# Designing a minibinder against Glutaredoxin 1

An isoleucine on a loop of Glutaredoxin 1 offers a branched, nonpolar side chain for a binder to cover. The starting design, a helical minibinder of 76 residues, surrounds it with aromatic rings and a leucine, and also meets a loop near the target's N-terminus.

Target sequence: MNKSILHTIIIYTLASCPYCIKAKALLDKKNVIYEEIEVSNFTQEEKEAFIKKSGGKNTVPQIFIDNMHVGGCDDLFNLEQDGRLDKLLETQPKNKNSLTVSGA

Starting binder: SERELARLVAEGFEKKYGISFKEVLSQNREKLEEHPSFARSLFVQILKFAGKPEKAEKFEPSEEFWEELEEVVENQ

Predicted structure:
């Protein structure tokens, strides 16, 4: 795999959340760079934006890969079990719009 | 200084991941520009890895930092 291509990965967490720890452990195993945003000090406006971005959910973790909302810990592990997490992490933009695929 | 921080980031990234940061920056410039908080998080993580958590704690990448970073990686 070409390790020089970065995926924008964001996980919203709380410090003592066991599911957040579990989700981060999986991301660490994949050796990917991710941004961790702890939600404990969110203003009301930040919390409302987080919930809207997360499809109406106010739970943690919430995980985003390349601006796609994956969901929480169970959703991330479902992708892993189906082999789809590795496929998402291996996707390579070949040109400026390579993320869009024209199907037959 | 911004140049000192840029050097710490470029060298730290290469030490941590074994990949030239010049190559990573060239491949991901638009993505990092479009996602500044992700870019900040990357730089903070590298500064912590390099043993500079106090520099990482208050770090915000300025336009000057970005310019210095690009120059630092070109001169490696």
């Amino acid at each position: 795999m070409n390790k020089s291509i970065l995926h924008t990965i964001i996980i919203y967490t709380l410090a003592s959340c066991p599911y957040c720890i579990k989700a981060k452990a999986l991301l660490d195993k994949k050796n990917v760079i991710y941004e961790e945003i702890e939600v404990s000090n969110f203003t009301q406006e930040e919390k409302e934006a987080f919930i809207k971005k997360s499809g109406g959910k106010n739970t943690v973790p919430q995980i985003f890969i390349d601006n796609m909302h994956v969901g929480g810990c169970d959703d991330l592990f479902n992708l892993e079990q189906d082999g789809r997490l590795d496929k998402l992490l291996e996707t390579q933009p070949k040109n400026k719009n390579s993320l869009t695929v024209s199907g037959a | 200084s911004e140049r000192e921080l840029a050097r710490l980031v470029a060298e730290g990234f290469e030490k941590k991941y074994g990949i030239s940061f010049k190559e990573v920056l060239s491949q991901n410039r638009e993505k990092l520009e479009e996602h500044p908080s992700f870019a900040r998080s990357l730089f903070v993580q590298i500064l912590k890895f390099a043993g500079k958590p106090e520099k990482a704690e208050k770090f915000e990448p300025s336009e000057e930092f970005w310019e210095e970073l690009e120059e630092v990686v070109e001169n490696q």

All structures and binding outcomes here come from computation, and none is measured. Each trial mutates the template, meaning the best binder so far.

## 1. N28→F

Does the N28→F variant lose affinity for the target?

Yes, it is predicted to lose affinity. On binder helix 2, N28 hydrogen-bonds to the backbone of target S4 and L6 and rests against I5 and L6. Phenylalanine's ring cannot make those bonds, which may explain why the variant has no reliable pose.

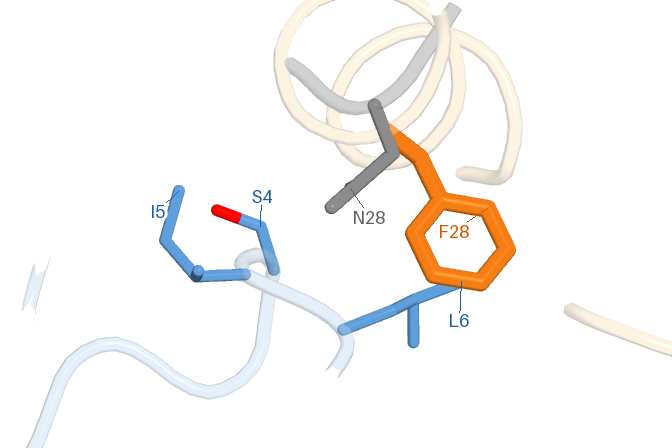
N28→F overlaid on the template's pose, with the old side chain gray, the new one orange, and target S4, I5 and L6 blue. The close-ups each come from a single predicted structure, whose polar contacts are dashed; the text counts only contacts that most of the models share.

## 2. F38→I

How does F38→I change binding?

It erodes predicted binding. F38, on binder helix 3, lies across target T8, I33 and Y34. The variant cannot be placed with confidence; the shorter, branched isoleucine probably fails to span that surface.

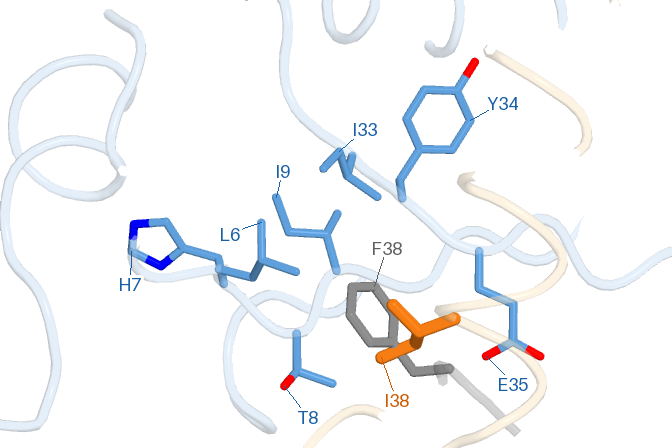
F38→I with target residues including T8, I33 and Y34.

## 3. E63→D

Is E63→D expected to increase affinity?

No, essentially no change is expected, and the template stays. Neither acid makes lasting contact with the target from this position on binder helix 5.

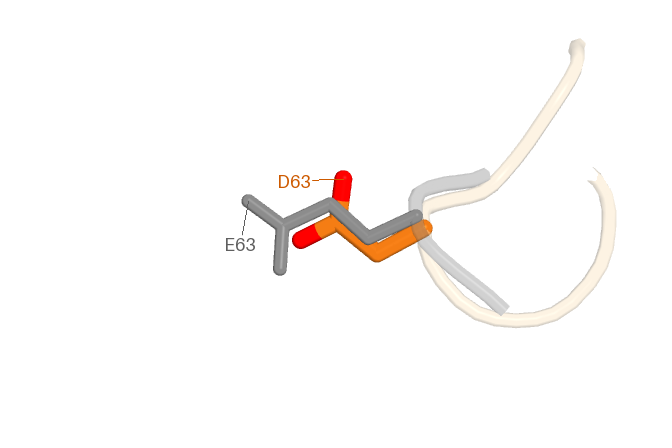
E63→D with the old binder overlaid on the new pose and no target residue near enough to draw.

## 4. Q45→F

Does Q45→F weaken binding, as my colleague thinks?

No, predicted binding is stronger, and this variant becomes the template. On binder helix 3, a hydrogen bond to the backbone of target Y34 gives way to packing against I33, a natural partner for a nonpolar ring. Elsewhere, binder F13 moves from target I33 to L6, binder L42 also reaches L6, and binder K16 gains a hydrogen bond to target N31. These adjustments may contribute.

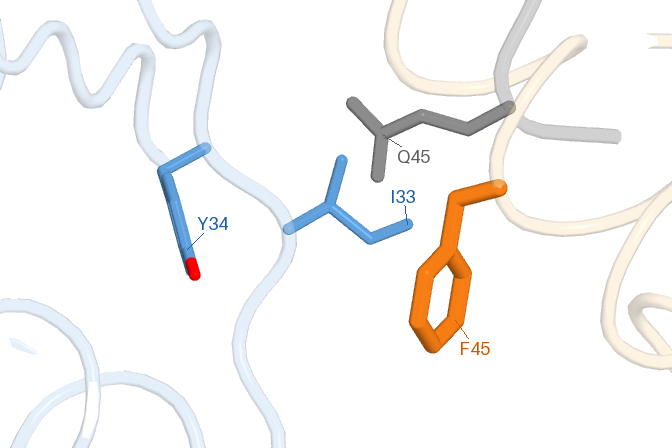
Q45→F beside target I33 and Y34.

## 5. Y17→L

Does Y17→L cost the binder affinity?

Yes, computed affinity falls. Y17, on binder helix 1, leans on target N31 and I33. No dependable pose emerges with leucine, suggesting that this position benefits from the ring's reach or breadth.

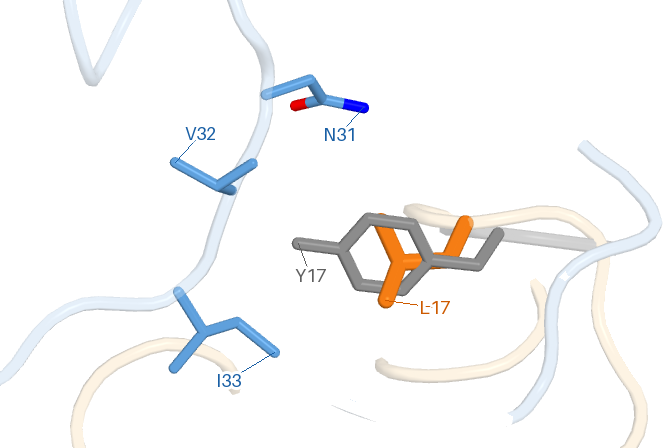
Y17→L near target N31, V32 and I33.

## 6. K16→Y

Briefly, what does K16→Y do to binding?

It sharply erodes modelled binding. K16, on binder helix 1, hydrogen-bonds to target N31, and the variant's placement is uncertain. In this template, a stiff ring may be unable to stand in for the flexible lysine.

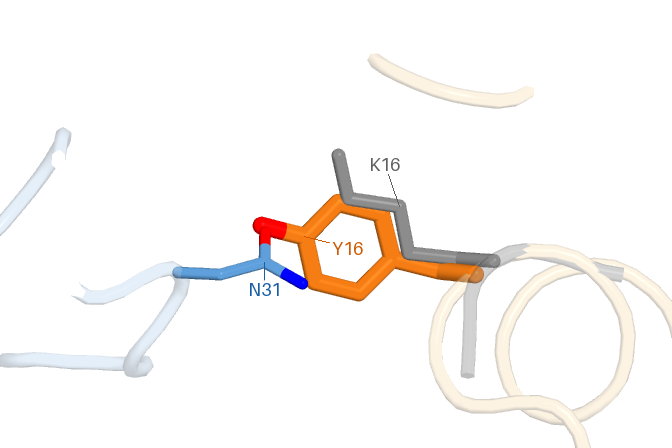
K16→Y overlaid on the template's pose beside target N31.

## 7. S37→G

Should we expect S37→G to raise affinity?

Yes, an increase is expected, and the mutation is carried forward. S37, on binder helix 3, hydrogen-bonds to target E35, which glycine only grazes. Binder H35 gains a hydrogen bond to target N67, while binder F13, K16 and Y17 lose their hold on target L6, N31 and I33, respectively. The contacts alone do not explain the gain, though removing a side chain may let the helix settle better.

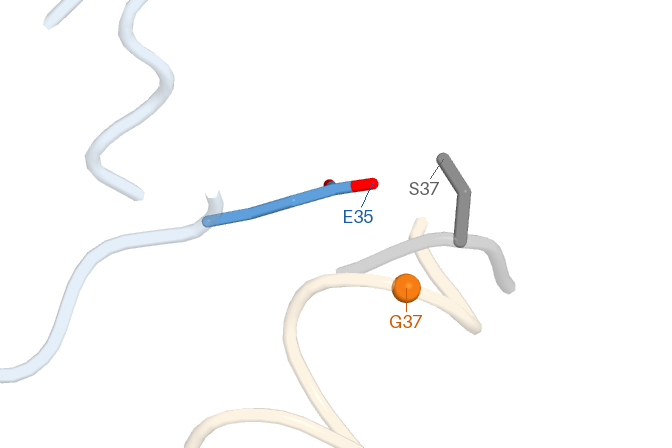
S37→G next to target E35.

## 8. G37→E

Is my colleague right that the G37→E variant binds more poorly than the template?

Yes, predicted binding is far weaker. Glycine makes only glancing contact with target E35, and with glutamate no convincing pose is found. Added bulk and repulsion between the acids are both plausible causes.

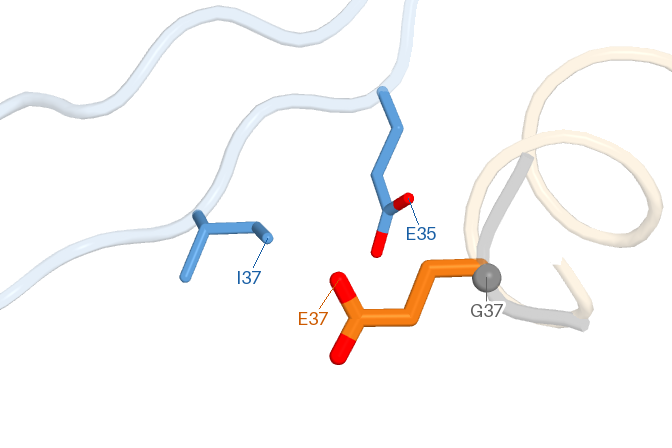
G37→E overlaid on the template's pose near target E35 and I37.

## 9. G37→R

Does the G37→R variant lose affinity?

Yes, a large loss is predicted. Arginine turns glycine's faint contact with target E35 into a salt bridge, and binder K31 gains packing against target L6, but binder H35 loses its bond to target N67. Since both charges fare badly at binder position 37, size probably matters more than charge.

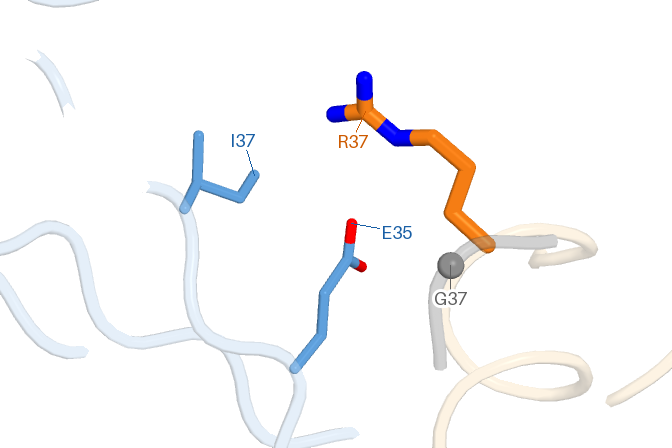
G37→R with target E35 and I37.

## 10. N28→L

How, in short, does N28→L affect binding?

It greatly weakens computed binding. Leucine is close to asparagine in size but cannot replace its bonds to the backbone of target S4 and L6, and it keeps no stable contact. The pose shifts, and binder E23 and V24 leave target S4. Together with N28→F, this suggests a need for polarity.

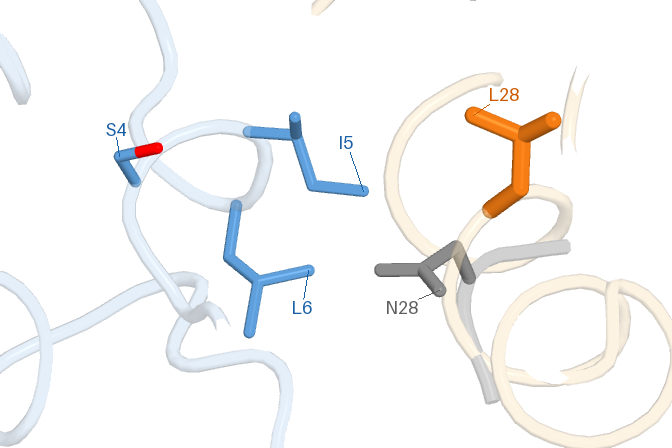
N28→L beside target S4, I5 and L6.

## 11. F38→M

Is F38→M expected to improve affinity?

No, a large decrease is expected. Binder F38 covers target T8, I33 and Y34 and has a backbone hydrogen bond with E35. Methionine, like isoleucine, yields no trustworthy pose, so a broad, flat ring seems to matter beyond hydrophobicity alone.

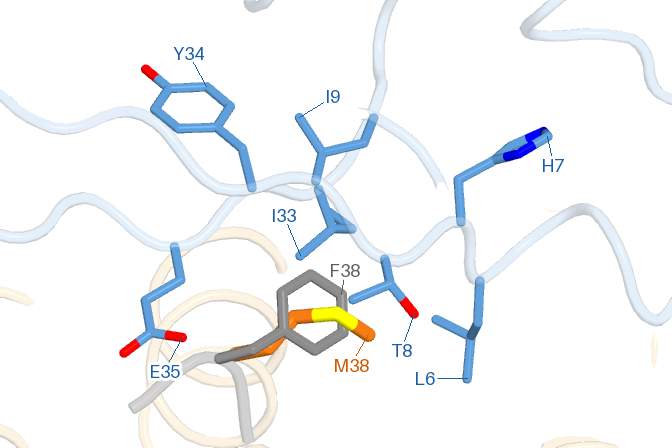
F38→M with target residues including T8, I33, Y34 and E35.

## 12. K31→L

My colleague thinks K31→L weakens binding; do you agree?

Yes, the prediction supports your colleague. On binder helix 2, leucine keeps lysine's packing against target T8 but loses its hydrogen bond to the backbone of L6. The bond between binder H35 and target N67 also disappears. Lysine's amine evidently may offer something that packing cannot replace.

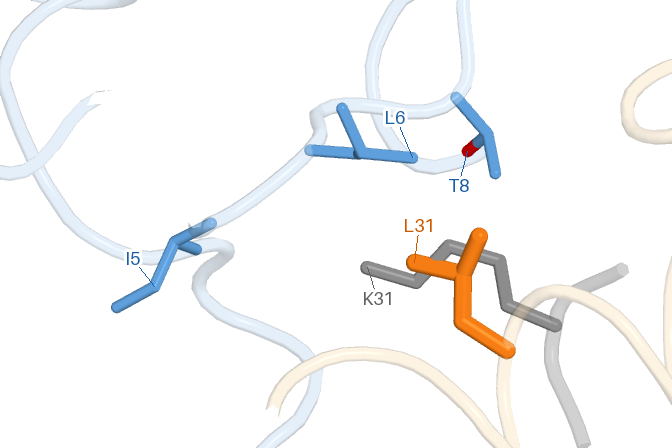
K31→L near target I5, L6 and T8.

## 13. H35→M

Is affinity lost with H35→M?

Yes, modelled affinity drops. From a binder loop, H35 touches target T8 and hydrogen-bonds to N67, whereas methionine finds no lasting partner. The binder shifts, and its E23, V24 and N28 lose their interactions with target S4. The polar ring may help hold the whole pose.

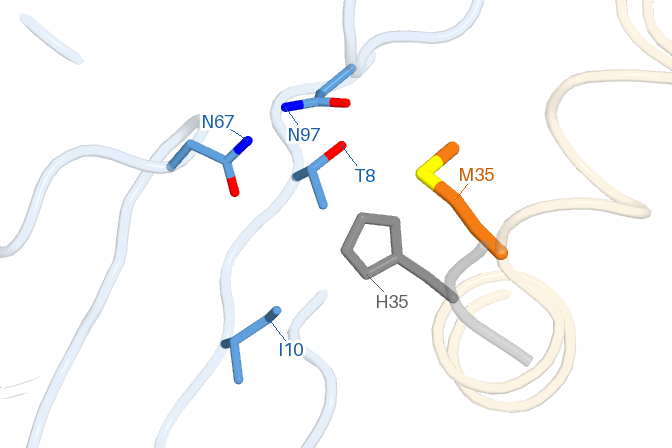
H35→M with target T8, I10, N67 and N97.

## 14. K31→L, H35→L and G37→Y

How do K31→L, H35→L and G37→Y together change binding?

They severely erode predicted binding, and the pose is unresolved. They remove the side chains that bond to target L6 and N67 and add bulk where glycine skims target E35. Each resembles an earlier loss, but their shares cannot be separated.

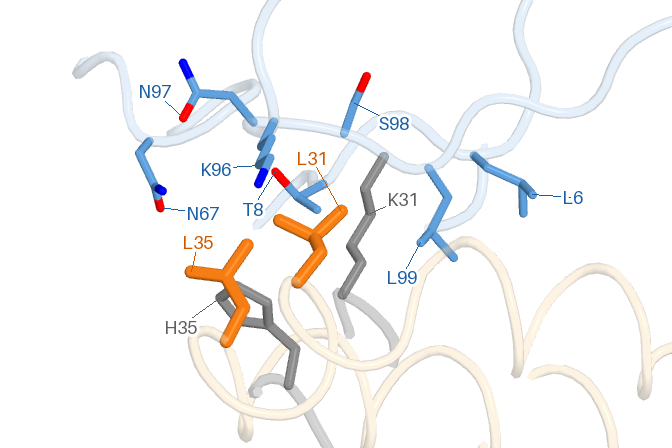
K31→L and H35→L with target residues including L6, T8 and N67.

## 15. L42→Q

Is higher affinity expected from L42→Q?

No, a steep decrease is expected. L42, on binder helix 3, sits against target I33. Glutamine keeps that contact and also reaches target L6, but binder F38 loses its packing on I33. A polar amide is probably costly to bury among these nonpolar side chains.

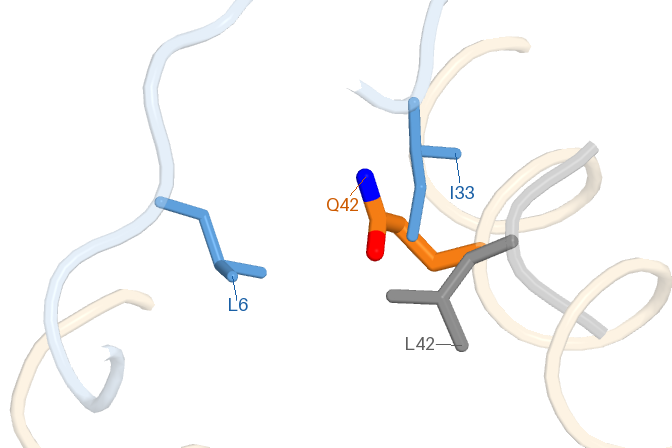
L42→Q with target L6 and I33.

## 16. F45→N

Is it true, as my colleague thinks, that the F45→N variant binds more poorly?

No, predicted binding is comparable, and the template keeps F45. Asparagine also rests against target I33, and binder F38 gains contact with target L6. A ring therefore seems unnecessary here, and hydrophobicity alone is unlikely to explain trial 4.

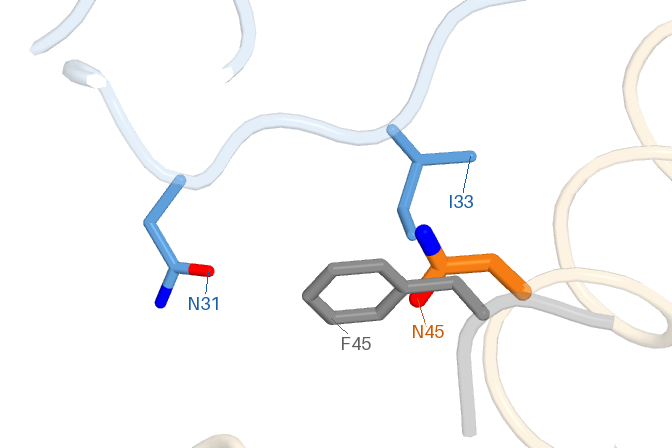
F45→N beside target N31 and I33.

## 17. L5→E, K16→Y and N28→E

Does the variant with L5→E, K16→Y and N28→E lose affinity?

No, it gains a great deal of predicted affinity and becomes the template. Binder E28 packs against target S4 and I5, and its backbone hydrogen-bond partners are target I5 and L6 instead of S4 and L6. Position 5, on binder helix 1, has no stable target contact before or after. Binder Y16 brushes target N31, as lysine does, and also K94.

The pose shifts: binder F13 and Y17 meet target L6, binder I19 meets target I5, and binder E23 and V24 leave target S4. This new fit may explain the gain, but no single mutation can take the credit. K16→Y fares very badly alone in trial 6, so its effect may depend on context.

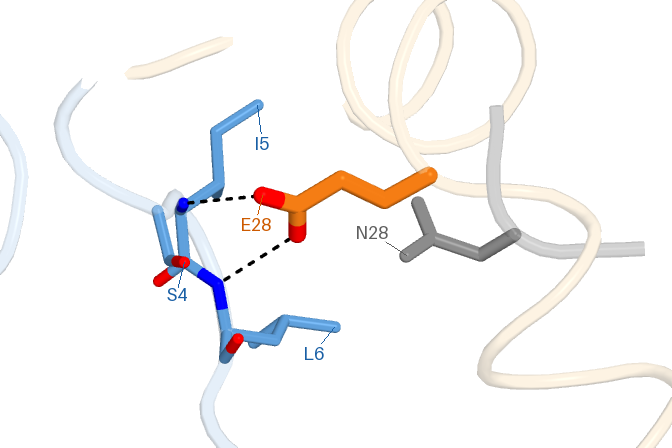
N28→E beside target S4, I5 and L6.

## 18. Y16→K, H35→R and F45→Q

What do Y16→K, H35→R and F45→Q together do to binding?

They greatly erode computed binding, so none is kept. Binder R35 retains histidine's contact with target T8 but loses I10 and the bond to N67. Binder K16 grazes target N31 but no longer K94, while binder Q45 stays against target I33 and bonds to the Y34 backbone.

As the pose shifts, binder Y17 moves from target L6 to I33, binder E28 gains a hydrogen bond to target S4, and binder Q27 loses its bond to target Q92. Losing histidine is a plausible cause, given trial 13, but is not isolated here.

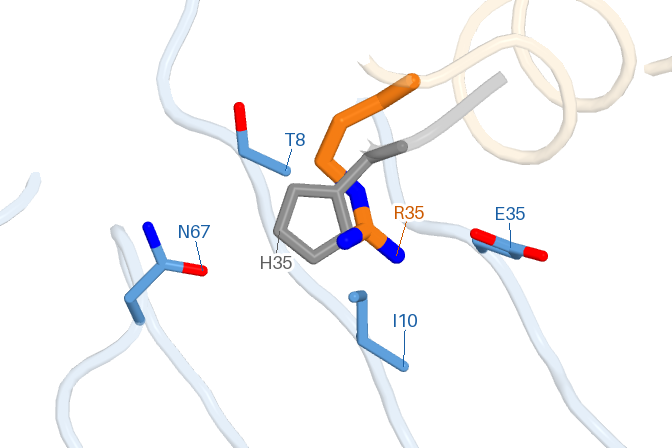
H35→R with target T8, I10, E35 and N67.

## What does this target want from a binder?

The best design comes from trial 17. It carries L5→E, K16→Y, N28→E, S37→G and Q45→F, and is predicted to bind far better than the start, with a confidently modelled interface.

Final binder: SEREEARLVAEGFEKYYGISFKEVLSQEREKLEEHPGFARSLFVFILKFAGKPEKAEKFEPSEEFWEELEEVVENQ

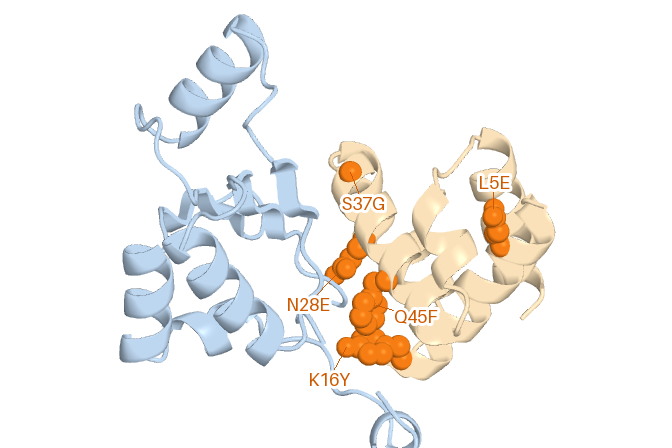
The final complex, with the target pale blue, the binder pale orange and side chains that differ from the start as orange spheres.

The predictions favor nonpolar cover for target I33, supplied by binder F38, L42 and F45. Position 38 does best with its aromatic ring and position 42 with leucine, while position 45 accepts phenylalanine or asparagine. Binder F13, Y17, I19 and V24 cover target I5 and L6 between them, and tyrosine outperforms leucine at 17, though in an earlier pose.

They also favor polar side chains facing the backbone of the target's N-terminal loop: lysine at binder position 31, and asparagine or, alongside its companion mutations, glutamate at 28. Histidine suits binder position 35, where it lies against target T8 and I10 and bonds to N67. Glycine is the best residue tried at binder position 37.

The predictions argue against nonpolar replacements at binder positions 28, 31 and 35, loss of the ring at 38, an amide at 42, and bulk at 37, even when that bulk brings a salt bridge to target E35.